# Designing a minibinder for a GspE N-terminal domain-containing protein

The target is the type II secretion system protein GspE N-terminal domain-containing protein from an Omnitrophica bacterium.

Target sequence: MVYSRREIISKKQLFGQILLKRGLITDEQLRDALEAQKKYGGVLGEILVKLGYLTERDVVVALIVQCGFPYIAVNKYDIDPKVLTLLSEEKAKQFNAIPLDKVGDVLSVVMANPLDIATIEEIEKITNCKVATFIATKTEIEEAIKRCYSKKE

Starting binder sequence: FSDEELKEHYKQYLSQLVEEVENIDPEEFRKMMNEEFDKAESIADAIFVFIKLFRIVLKKIAKQ

Folding the sequences together gives this model.
Amino acid sequence: MVYSRREIISKKQLFGQILLKRGLITDEQLRDALEAQKKYGGVLGEILVKLGYLTERDVVVALIVQCGFPYIAVNKYDIDPKVLTLLSEEKAKQFNAIPLDKVGDVLSVVMANPLDIATIEEIEKITNCKVATFIATKTEIEEAIKRCYSKKE
Amino acid sequence: FSDEELKEHYKQYLSQLVEEVENIDPEEFRKMMNEEFDKAESIADAIFVFIKLFRIVLKKIAKQ
């Protein structure tokens, strides 16, 4: 279930259709979100949340159930400080991501948007690691960043 | 997620993952996995068990 870039691209292209198939949004709601995305940019899931059509939890559940990303309740786990140093607090906030664990050249990262290939590629470049992606809500990740990085100064 | 829902989520994920790994006997892994998750008494324990087992899988993949 560790996904290649090609598999992530495929899942990204199908995400809107997955939401429709699950009955989480209507055709009209998806069209509204796609129009907003075209006009203002942004990530489809976040746009749907901002428009009030989905909650953060709804987006996460869809990514877990339909796309197969493992969920980590990252607020409830103490991350090894040595792992945290691989990605600066500034980058963690920018990417909505927090490093979880490292084994060899594989870095496990908890992300709010695990379908964001560009961000994954930037993390791989910065850390010189292959990234395995996990998911938590944006709120959980923000809270984890505050807790984990504020103690290391 | 409740403790039990999270454990089941992790067990399902790991079970599917090890079927794709040549160096792992799926039945031996599932036995160990069930024993480890049975010992977990909290959400934090369940996450720790998951990370421990995921490390084992990653190390086995590296040897392929």

All structures and binding outcomes here are computed predictions, and none comes from an experiment.

Mutant 1. Predicted binding with His9→Ile + Ile43→Asp + Phe50→Glu + Leu58→Met worsens sharply. In the starting binder, His9 hydrogen-bonds to the backbone of target Tyr71, Ile43 touches target Lys76, Phe50 covers target Ile72 and Phe134, and Leu58 meets target Val103 and Val106. The mutant cannot be placed reliably. Putting charged Glu50 against a hydrophobic patch is a plausible cause, though any of the four substitutions could contribute.

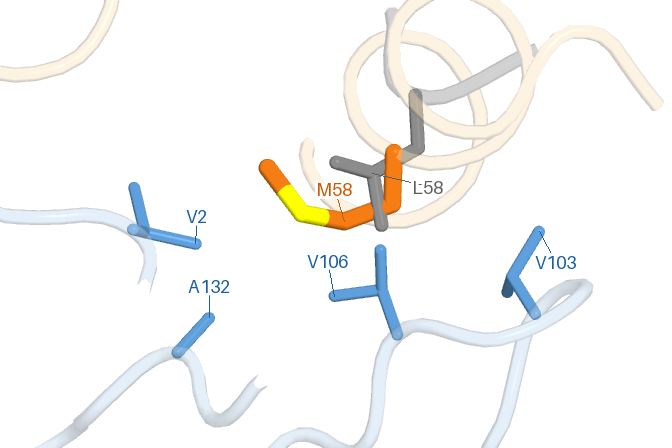
Binder Leu58→Met near target Val103 and Val106, with the old side chain gray, the new one orange and target residues blue. Dashes in these pictures mark polar contacts in a single prediction; the description keeps to bonds found in a majority of the models.

Mutant 2. The Tyr13→Leu + Ile47→Leu variant shows reduced binding in the prediction. In the parent sequence, Tyr13 on helix 1 rests against target Met1 and Pro70, while Ile47 on helix 3 meets target Ile72, Ala73 and Tyr77. The new contacts are uncertain, but both replacements are hydrophobic, which suggests that greasiness alone is not enough.

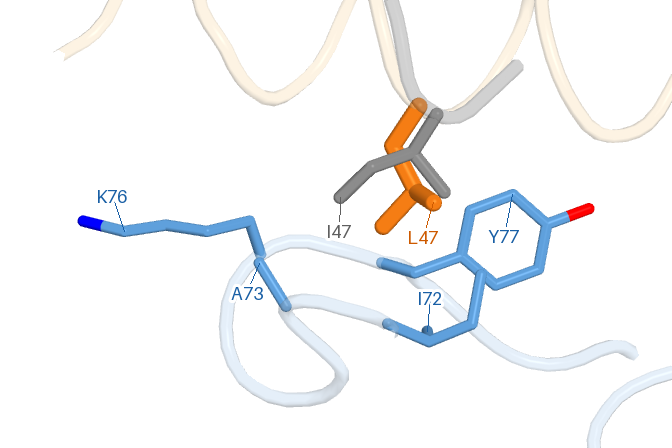
Binder Ile47→Leu beside target Ile72, Ala73 and Tyr77.

Mutant 3. Once Tyr10→Ile + Tyr13→Val is in the sequence, affinity is expected to be much lower. Binder Tyr10 normally hydrogen-bonds to the backbone of target Tyr71 and leans on the neighboring Ile72. No dependable binding position emerges for the mutant. Short, branched side chains probably cannot reach this target loop as the two tyrosines do.

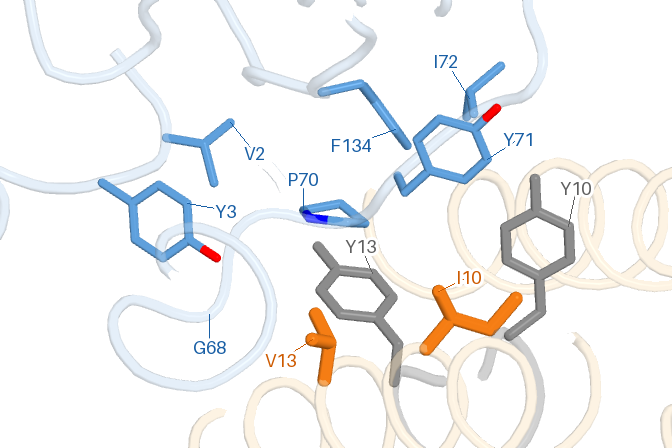
Binder Tyr10→Ile + Tyr13→Val by target Pro70, Tyr71 and Ile72.

Mutant 4. Variant Tyr13→Arg + Phe50→Met + Phe54→Leu + Arg55→Gln is modelled as a severely compromised binder. It gives up both rings that contact target Phe134, along with the charge behind binder Arg55's salt bridge to target Asp101. Tyr13's ring also leaves the binder. With so much changed and no trustworthy placement, the blame cannot be divided.

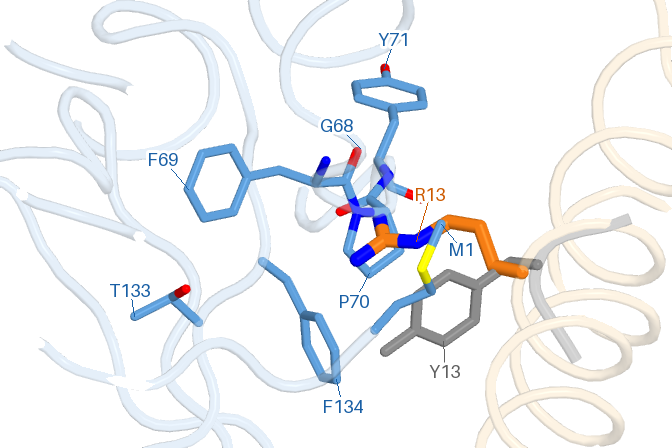
Binder Tyr13→Arg, overlaid on the parent's pose, near target Met1, Pro70 and Phe134.

Mutant 5. If you make Leu58→Ile + Ala62→Leu in this binder, predicted binding goes up substantially. Ile58 keeps leucine's contacts with target Val103 and Val106. One turn along helix 3, Ala62 has no lasting partner, whereas Leu62 reaches target Arg57 and Val103. The longer hydrophobic face may explain the gain, even though binder Leu6 slips off target Tyr71, but neither substitution is tested alone. Both join the parent sequence.

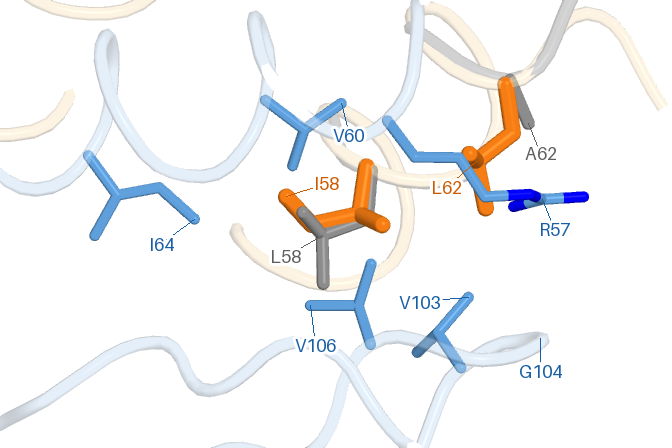
Binder Leu58→Ile + Ala62→Leu near target Arg57, Val103 and Val106, with the old binder overlaid on the new pose.

Mutant 6. Computed binding with Tyr13→Met + Gln16→Val + Lys59→Val + Leu62→Thr worsens greatly against the new parent sequence. Met13 keeps target Pro70 but loses Cys67, and Val16 drops glutamine's faint contacts. On binder helix 3, Val59 only grazes target Val103, and Thr62 trades target Arg57 and Val103 for a brush with Val106. Uncovering Val103 probably hurts, since even lysine offers it a long hydrocarbon stem.

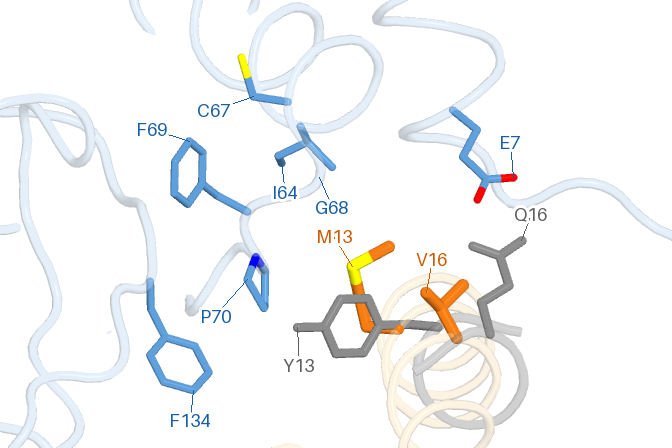
Binder Tyr13→Met + Gln16→Val near target Cys67 and Pro70.

Mutant 7. The His9→Ala + Phe54→Tyr variant shows greatly reduced predicted binding. Ala9 loses both histidine's contact with target Pro70 and its hydrogen bond to the Tyr71 backbone. Binder Tyr54 stays on target Phe134 and exchanges contact with Ile64 for a hydrogen bond to Ser108. That new bond apparently cannot offset the lost contacts.

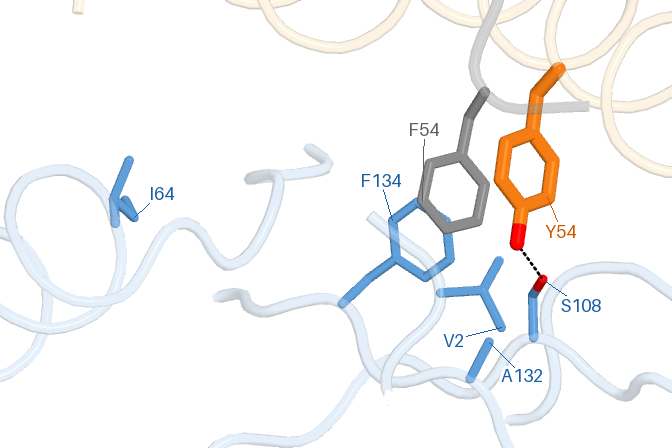
Binder Phe54→Tyr among target Ile64, Ser108 and Phe134.

Mutant 8. With Ile43→Val + Phe48→Tyr + Ile51→Ala + Lys63→Arg in the sequence, modelled affinity is far lower. Val43 still meets target Lys76, Tyr48 sits more firmly on target Tyr77, and position 63 remains uninvolved. The likelier trouble is Ala51, which keeps target Tyr77 but no longer spans across to Leu100 and Asp101. Binder Leu62 also loses target Val103.

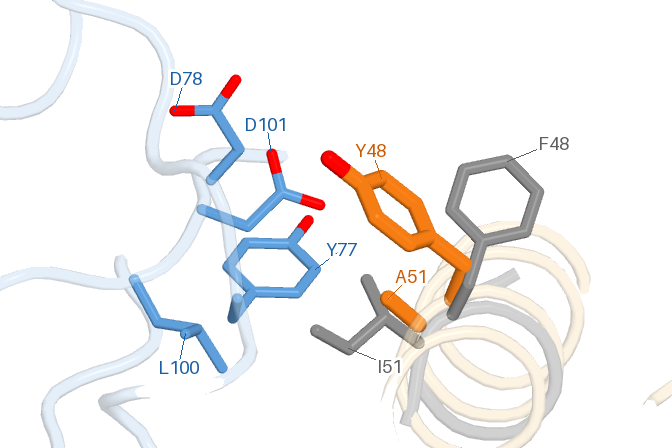
Binder Phe48→Tyr + Ile51→Ala near target Tyr77, Leu100 and Asp101.

Mutant 9. Variant Leu17→Tyr + Ile47→Val + Ile51→Leu + Arg55→Phe is predicted to be a much weaker binder. Its position on the target is unresolved, but Phe55 cannot replace arginine's salt bridge to target Asp101. Both binder isoleucines that meet target Tyr77 also change shape, and position 17, previously just skimming target Leu63, Ile64 and Cys67, gains a bulky ring.

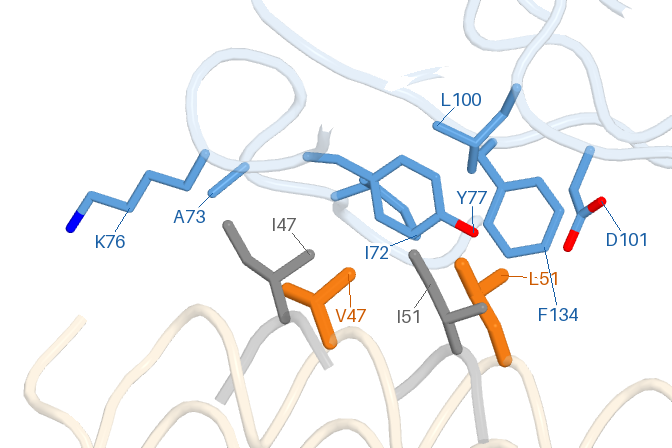
Binder Ile47→Val + Ile51→Leu near target Ala73, Tyr77 and Leu100.

Mutant 10. Should Phe50→Tyr + Phe54→Tyr be made, recognition of the target is expected to deteriorate. Both rings stay on target Phe134, and Tyr54 again bonds to target Ser108, but Tyr50 loses target Pro70. Despite added contacts near the binder's N-terminus, its Tyr10 lets go of target Tyr71 and Ile72, and its Ile51 leaves target Asp101. A hydroxyl at position 50 may fit poorly in this nonpolar patch.

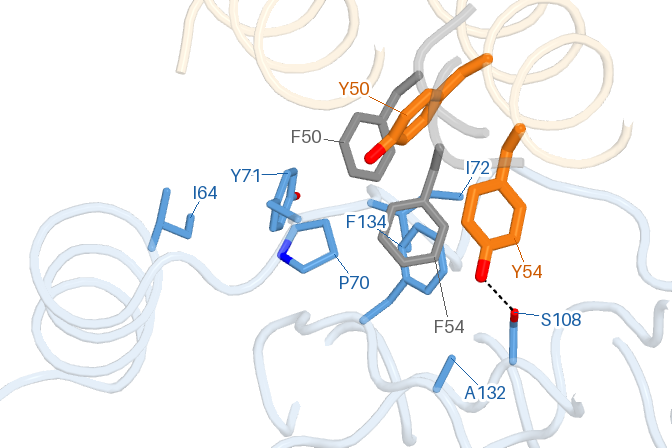
Binder Phe50→Tyr + Phe54→Tyr by target Pro70, Ile72, Ser108 and Phe134.

Mutant 11. If you make Ala44→Trp + Ile47→Val + Ile51→Glu + Leu62→Trp, computed binding drops steeply. No reliable complex emerges, so the clues come from the parent sequence. Glu51 brings a negative charge to where isoleucine touches target Leu100 and the acidic Asp101. The tryptophans may also crowd the target near Lys76 and Val103, while binder Val47 offers target Ala73 and Tyr77 less surface.

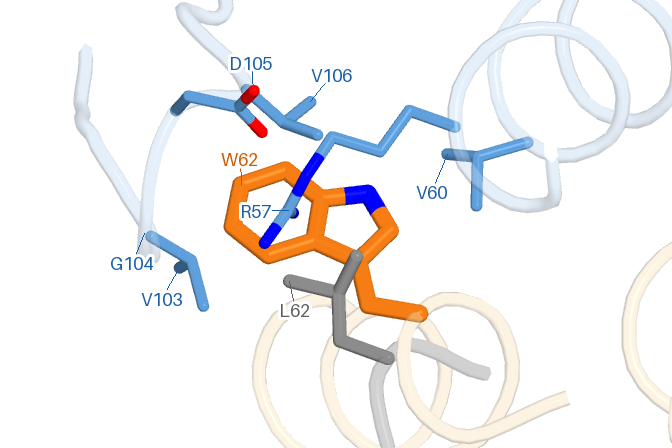
Binder Leu62→Trp, overlaid on the parent's pose, near target Arg57 and Val103.

Mutant 12. Should Phe54→Met + Ile58→Val + Lys59→Asp + Ile61→Asp be made, predicted recognition deteriorates badly. The original residues cover a hydrophobic stretch of the target formed by Val60, Ile64, Val103, Val106 and Phe134. The mutant's contacts cannot be read with confidence, but less hydrophobic bulk and two water-loving aspartates seem a poor match for that surface.

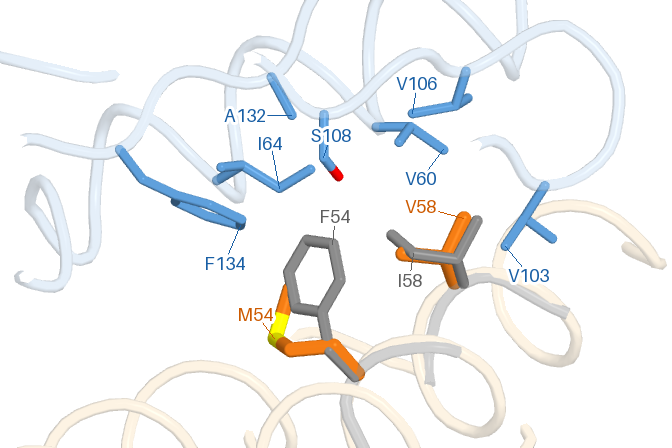
Binder Phe54→Met + Ile58→Val, overlaid on the parent's pose, near target Val103, Val106 and Phe134.

Mutant 13. Modelled binding with Glu22→Ser + Phe50→Leu worsens. Ser22 removes a negative charge from a binder loop near target Glu46, which should ease repulsion. However, Leu50 only brushes target Ile72 and Phe134, where phenylalanine presses on both and on Pro70. Losing the ring probably outweighs that relief and the contacts gained as other residues rearrange.

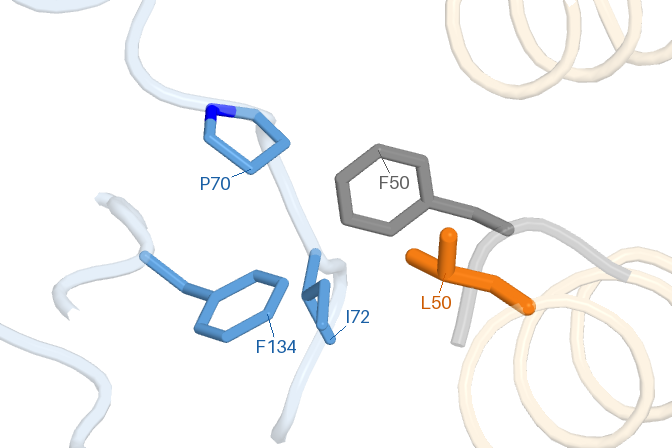
Binder Phe50→Leu beside target Pro70, Ile72 and Phe134.

Mutant 14. The Ile47→Gln + Phe54→Tyr variant shows essentially unchanged predicted binding. Gln47 leaves target Tyr77, lies against Ile72 and Ala73, and hydrogen-bonds to the Ala73 backbone. Binder Tyr54 bonds to target Ser108, while binder His9 swaps its bond to target Tyr71 for contact with Ile64. Gains and losses may cancel. Tyr54 is tolerated here, which casts suspicion on its partners in mutants 7 and 10. The parent sequence stays as it is.

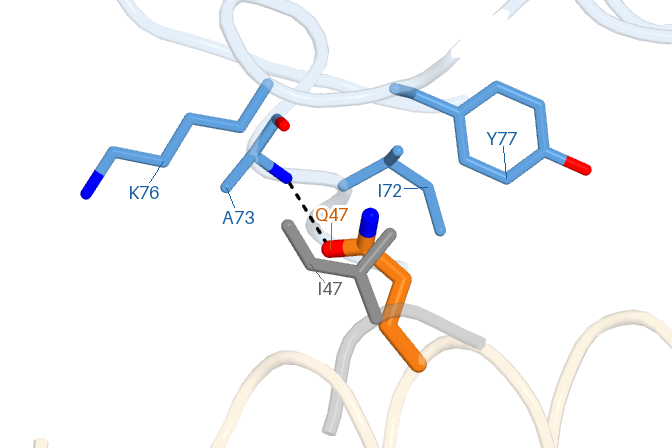
Binder Ile47→Gln beside target Ile72, Ala73 and Tyr77.

Mutant 15. Once Phe1→Met + Glu20→Lys + Asn23→Ser + Ile47→Gln is in the sequence, affinity is predicted to be higher. Gln47 again bonds to the backbone of target Ala73, and Lys20 forms a salt bridge with target Glu7, replacing glutamate's contact with target Leu63. Position 1 moves from target Tyr71 to Ile64, and position 23 stays out of contact. The binder shifts: its Leu6 regains target Tyr71, its His9 trades the backbone bond for target Ile64 and Val65, and its Tyr10 and Ile51 lose target Ile72 and Leu100, respectively. The new polar links plausibly help, though no substitution can take sole credit. All four join the parent sequence.

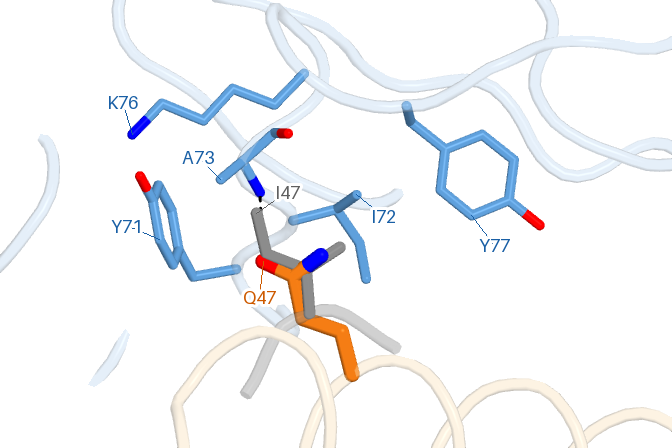
Binder Ile47→Gln near target Tyr71, Ile72 and Ala73.

Mutant 16. Variant Tyr10→Trp + Tyr13→Leu is computed to be a heavily compromised binder. In the parent sequence, Tyr10 lies on target Pro70 and Tyr71 and bonds to the latter's backbone, while binder Tyr13 meets target Tyr3 and Pro70. The mutant has no convincing placement. Tryptophan probably cannot reproduce tyrosine's bonding geometry, and leucine lacks its broad, flat face.

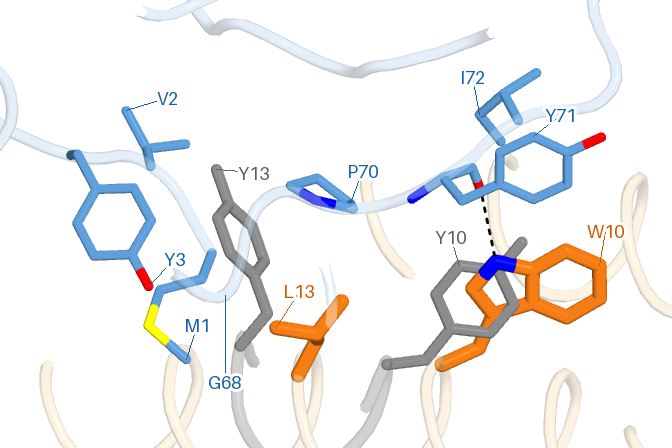
Binder Tyr10→Trp + Tyr13→Leu near target Tyr3, Pro70 and Tyr71.

The best design is mutant 15, which carries Phe1→Met + Glu20→Lys + Asn23→Ser + Ile47→Gln + Leu58→Ile + Ala62→Leu. It is predicted to bind far better than the starting design, with a confidently modelled interface.

Final binder sequence: MSDEELKEHYKQYLSQLVEKVESIDPEEFRKMMNEEFDKAESIADAQFVFIKLFRIVIKKILKQ

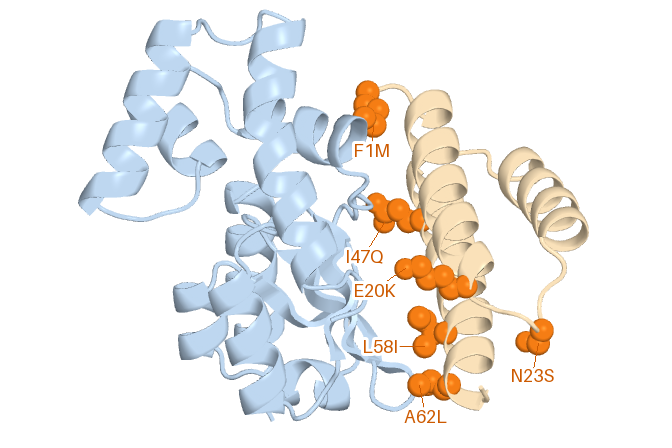
The whole final complex, with the target pale blue, the binder pale orange and side chains that differ from the start as orange spheres.

The predictions favor a binder that lays a long hydrophobic face of helix 3 across the target's strands and neighboring loop. That means phenylalanine at 50 against target Pro70, Ile72 and Phe134, isoleucine at 51 against target Ile72 and Tyr77, and an aromatic ring at 54 on target Phe134. Farther along the binder, Ile58, the stem of Lys59 and Leu62 surround target Val103. On helix 1, they favor tyrosines at 10 and 13 around target Pro70, and histidine over alanine at 9.

Polar groups appear to work best with a specific partner: binder Tyr10 and Gln47 with the target backbone at Tyr71 and Ala73, and binder Lys20 and Arg55 with target Glu7 and Asp101. The predictions argue against replacing the two tyrosines, shrinking the side chains at 50, 51 or 62, and putting acidic residues on the hydrophobic face. Because every mutant combines substitutions, each of these preferences is an inference.